Engineer: The target is a YbaY family lipoprotein from an unclassified Variovorax: MNTTTSTDKAPALRVTGSVTFRERIALDPSAEIVVHLLDVSRMDVAAVVLAEQRIRADGRQVPFNFALSVDPARIDPRMRYNVSARILQGDKLLFISDTAYPVLTQGRGTTADLMLVRVAR

The starting binder is a nanobody: EVQLVESGGGLVQAGDSLRLSCTASGRTFSIVSMAWFRQAPGKEREFVSVILPVRGRTDYADSVRGRFSISADSAKNTVYLQMNSLKPEDTAVYYCAVSELVIPLRRFGRGSVDHWGQGTQVTVSS

Where does it sit?

Analyst: Its CDR2 lies against target I96, D98, V117 and V119, while CDR1 reaches target D91 and I96. CDR3 runs from target strand residues R80, S84 and R86 to A100 and the loop around M43. Numbering is sequential along each chain, without an antibody scheme. Every structure and outcome here reflects a computed view of the interface, with no laboratory measurement behind it.

Engineer: What does E to L at binder position 100 do?

Analyst: Predicted affinity holds steady, so the starting design remains the template, the best so far. This CDR3 residue hydrogen-bonds to target R86 through its backbone with either side chain. Binder R55 gains a salt bridge to target D98, without evident benefit.

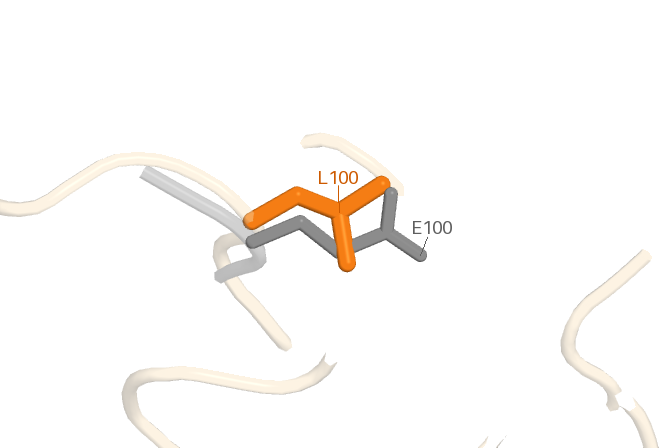
E to L at position 100, old side chain gray and new orange, with no target residue (blue in these close-ups) near enough to draw. Throughout, dashed lines are the polar contacts of just the one model drawn; the description keeps to bonds found in a majority of the models.

Engineer: And R to E at position 110?

Analyst: Predicted affinity decreases sharply. In CDR3, R110 rests against target D44 and shares a backbone hydrogen bond with target M43. The variant cannot be placed reliably, but repulsion between glutamate and D44 is a plausible cause.

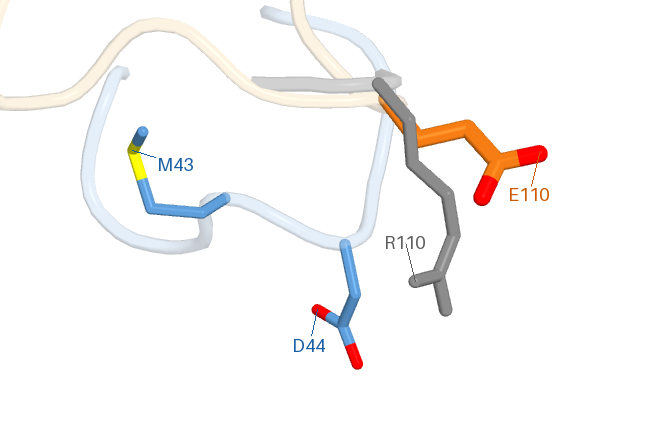
R to E at position 110, with target M43 and D44.

Engineer: What about P to S at position 104?

Analyst: There is a large decrease in predicted affinity. This CDR3 proline sits against target A100, and with serine no dependable binding mode emerges. The ring may supply both a nonpolar surface and loop rigidity.

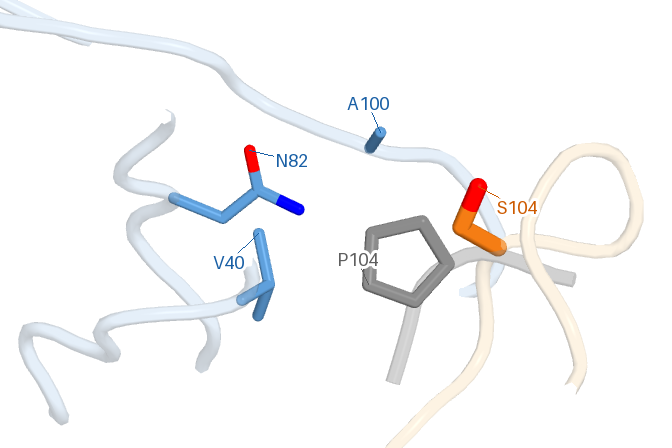
P to S at position 104, with target V40, N82 and A100.

Engineer: How does P to D at position 53 fare?

Analyst: Predicted affinity is essentially unchanged, and the template stays. Neither residue at this CDR2 position keeps a contact with the target, which may explain the tolerance. Nearby, binder R57 gains a salt bridge to target D98.

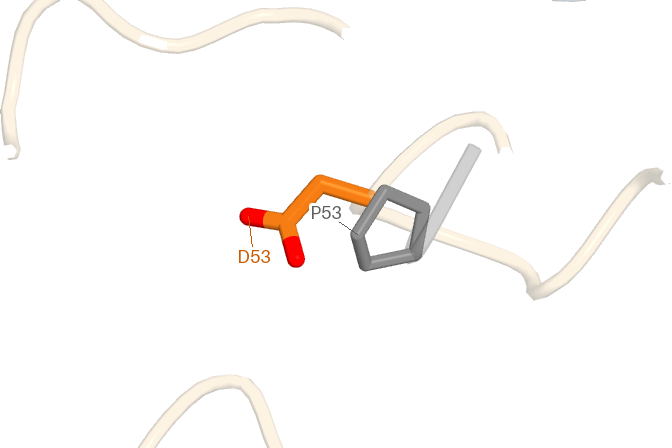
P to D at position 53, with no target residue close enough to show.

Engineer: Suppose we combine R to Y at position 55, R to K at position 57 and P to G at position 104?

Analyst: Together they decrease predicted affinity greatly. In the template, R55 touches target V117, R57 hydrogen-bonds to the backbone of target D98, and P104 meets target A100. The variant's placement is uncertain. Losing the proline could suffice, given the serine result, but the effects cannot be separated.

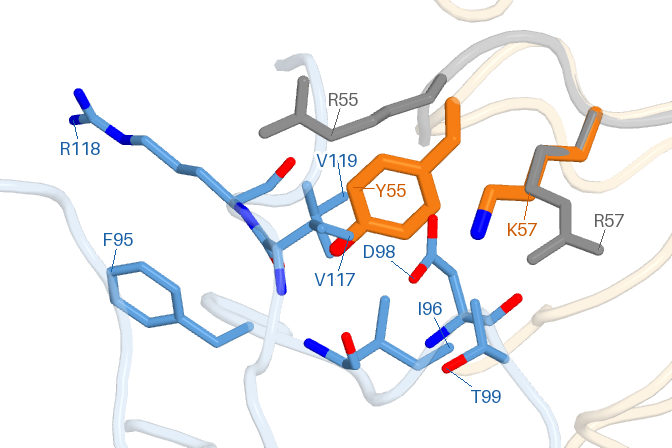
R to Y at position 55 and R to K at position 57, overlaid on the template's pose, near target I96, D98 and V117.

Engineer: What happens with G to Y at position 109?

Analyst: Predicted affinity decreases steeply. This CDR3 glycine only grazes target M43, and the variant has no trustworthy docked position. Perhaps the loop needs glycine's backbone freedom or lacks room for a ring.

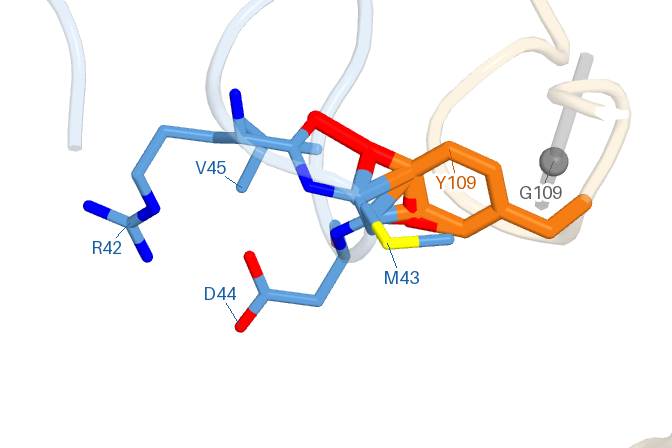
G to Y at position 109, with target R42, M43, D44 and V45.

Engineer: And R to Y at position 107?

Analyst: Predicted affinity increases, and this variant becomes the template. In CDR3, R107 hydrogen-bonds to the backbone of target V40 and S41 and touches M43, but puts its positive charge beside target R80. Tyrosine gives up those bonds and lies against V40 and R80, probably relieving the repulsion. Binder R55 and R57 also gain salt bridges to target D98.

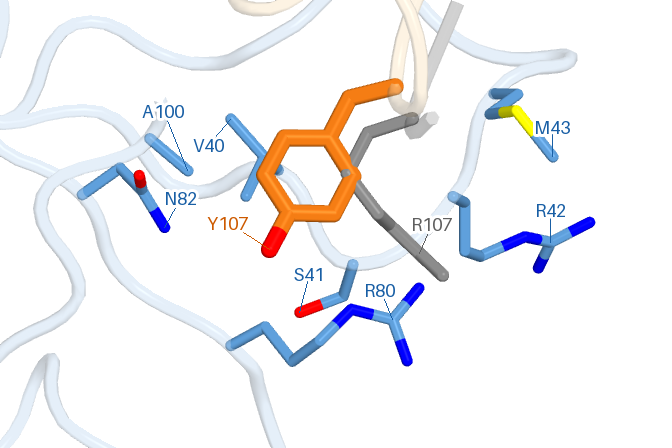
R to Y at position 107, with target V40, S41, M43 and R80.

Engineer: How about V to F at position 54, E to D at position 100 and Y to F at position 107?

Analyst: That combination brings a large decrease in predicted affinity. In the template, V54 nestles against target I96 and V119, E100 bonds to target R86, and Y107 meets target V40 and R80. The variant's geometry is unresolved, so crowding at position 54 is only one possible cause.

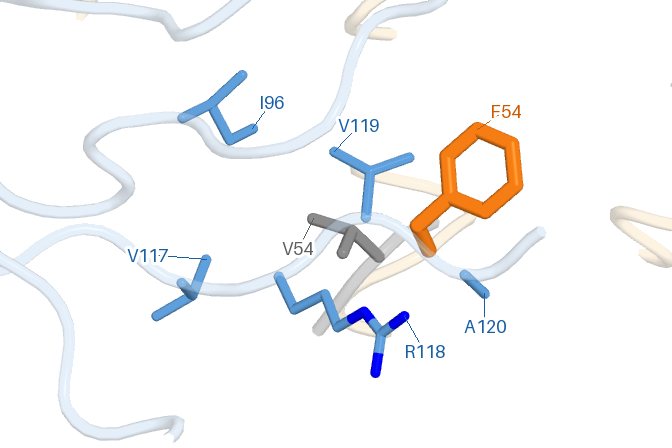
V to F at position 54, overlaid on the template's pose, near target I96, V119 and A120.

Engineer: What does E to L at position 100 do on this template?

Analyst: Here predicted affinity increases, and L100 is carried forward with Y107. The backbone bond to target R86 persists, while binder V54 gains contact with target L93 and binder R55 with target I96. The same mutation is neutral alongside R107, so its value seems to depend on context. Its own contacts do not explain the gain.

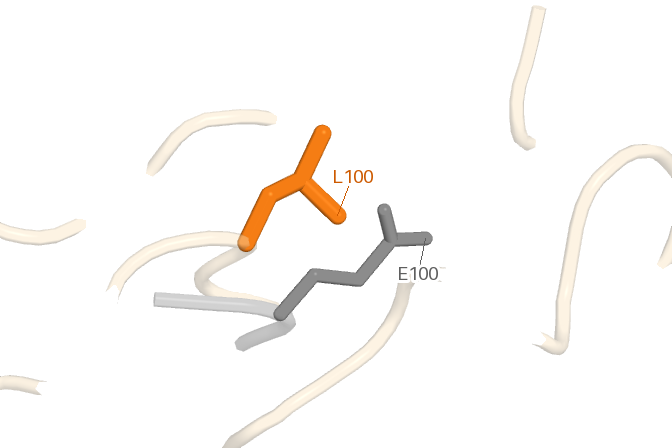
E to L at position 100, with no target residue within drawing range.

Engineer: And F to K at position 29, V to A at position 54 and R to E at position 106?

Analyst: Predicted affinity decreases heavily. In the template, CDR1's F29 leans on target D91, V54 contacts target L93 and V119 and bonds to A120 through the backbone, and R106 skims target M43 and A100. No convincing complex emerges for the variant. Lost nonpolar packing may contribute, though no mutation is isolated.

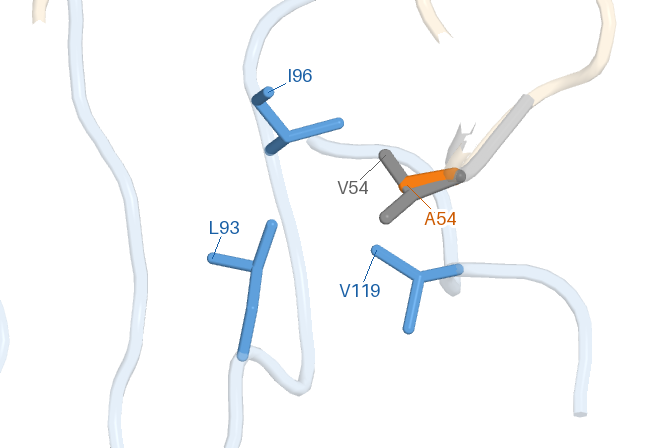
V to A at position 54, overlaid on the template's pose, with target L93, I96 and V119.

Engineer: What about S to N at position 112?

Analyst: It decreases predicted affinity. This CDR3 serine brushes target M43, and asparagine also brushes V45, A46 and A47. Binder L101 gains contact with target L38, but binder G111 loses its backbone bond to target A47, and CDR2 loses contacts with target L93 and I96. The larger side chain may shift how the binder sits.

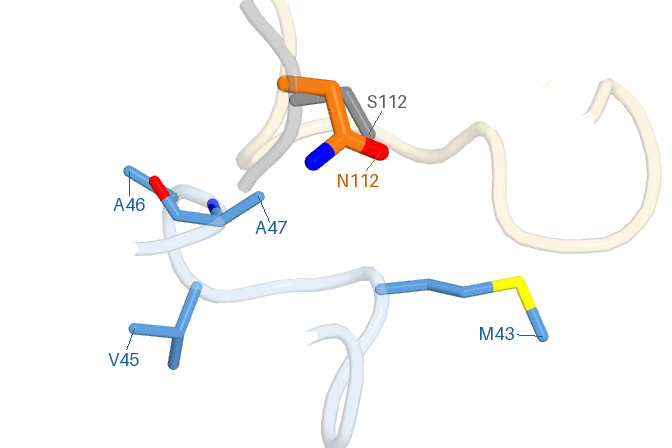
S to N at position 112, with target M43, V45, A46 and A47.

Engineer: How does R to P at position 110 compare?

Analyst: Predicted affinity decreases. Proline still touches target D44, but the backbone bond to target M43 disappears, plausibly because proline has no amide hydrogen to donate. Binder R55 also loses contact with target I96.

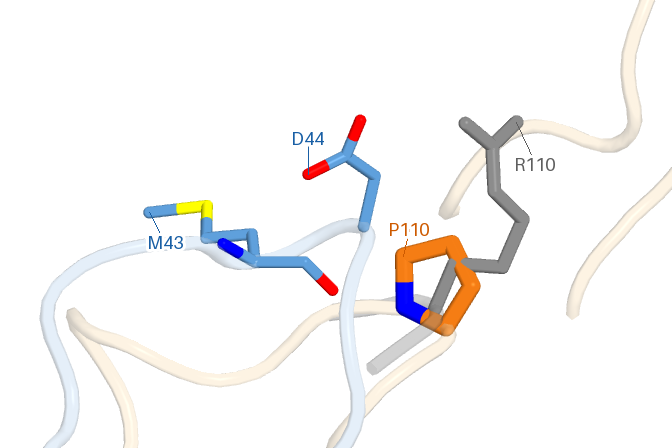
R to P at position 110, with target M43 and D44.

Engineer: And G to R at position 111?

Analyst: The result is a steep decrease in predicted affinity. Glycine pairs its backbone with those of target M43 and A47. Arginine instead forms a salt bridge with target D39, touches V45 and V48, and hydrogen-bonds to the backbone of D39, S41 and M43. Meanwhile binder R110 loses hold of target M43 and D44. The new contacts apparently cannot replace the backbone pairing.

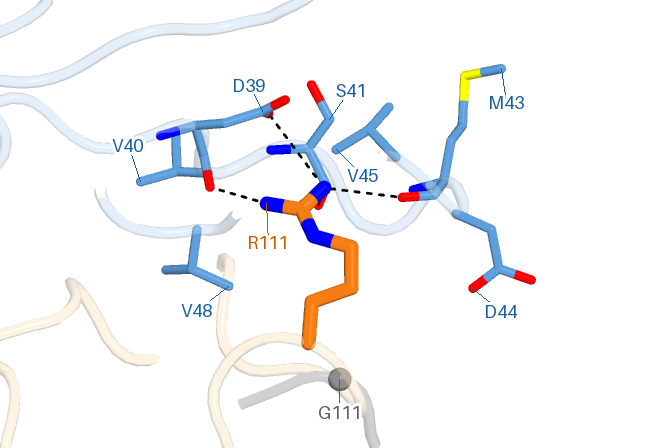
G to R at position 111, with target D39, S41, M43, V45 and V48.

Engineer: What of R to V at position 55, L to W at position 100 and I to W at position 103?

Analyst: Predicted affinity decreases by a wide margin. The template's R55 bridges to target D98, touches I96 and V117, and bonds to the backbone of R118. Binder L100 bonds to target R86, and binder I103 lightly meets target L38 and A47. The variant has no reliable placement; the lost charge or either bulky tryptophan could be responsible.

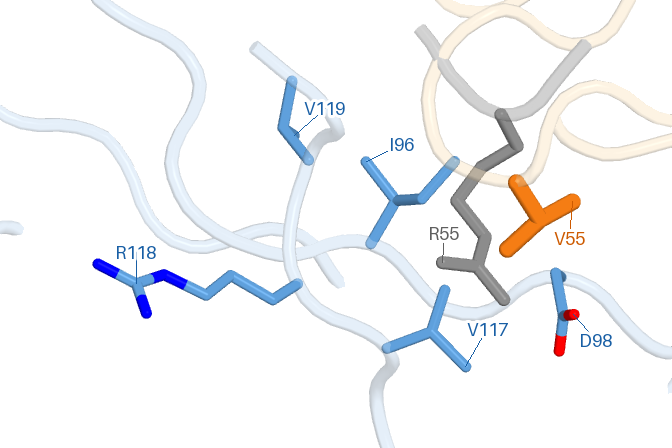
R to V at position 55, with target I96, D98, V117 and R118.

Engineer: And S to L at position 33, R to E at position 106 and D to T at position 114?

Analyst: These increase predicted affinity, and all three join the template. Positions 33 in CDR1 and 114 in CDR3 make no lasting target contact before or after, and position 106 still only skims target M43 and A100. Binder P104 gains contact with target N82 and binder Y107 with target A100, while binder L101 loses target V49. The effect may be indirect, and no single mutation can take the credit.

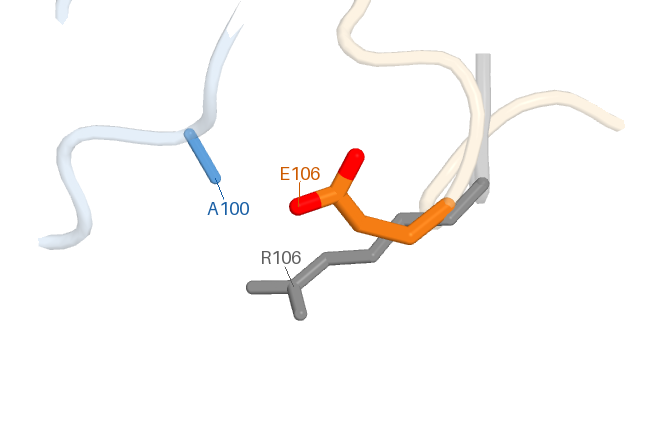
R to E at position 106, with target A100.

Engineer: Which design is best overall?

Analyst: The one carrying L33, L100, E106, Y107 and T114, whose predicted affinity is far above that of the start: EVQLVESGGGLVQAGDSLRLSCTASGRTFSIVLMAWFRQAPGKEREFVSVILPVRGRTDYADSVRGRFSISADSAKNTVYLQMNSLKPEDTAVYYCAVSLLVIPLEYFGRGSVTHWGQGTQVTVSS

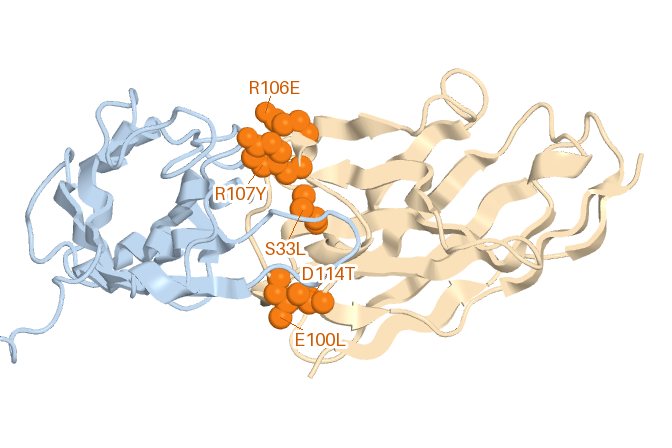
The whole final complex, target pale blue and binder pale orange, with side chains that differ from the start as orange spheres.

Engineer: So what does this target want from a binder?

Analyst: The predictions favor a CDR3 whose backbone pairs with target M43 and A47, with glycine at 111 and arginine at 110 beside target D44. They also favor proline at 104 against target A100, tyrosine at 107 beside target R80 and, with that tyrosine present, leucine at 100. Binder V102 covers target S84, R86 and I96, while binder F29 meets target D91. In CDR2, V54 supplies nonpolar contact with target L93 and V119, and R55 and R57 engage target D98, although none of these five is varied alone.

The predictions argue against positive charge beside target R80, glutamate or proline at 110, more flexible replacements for P104, and larger side chains at 109, 111 or 112, even when they add contacts.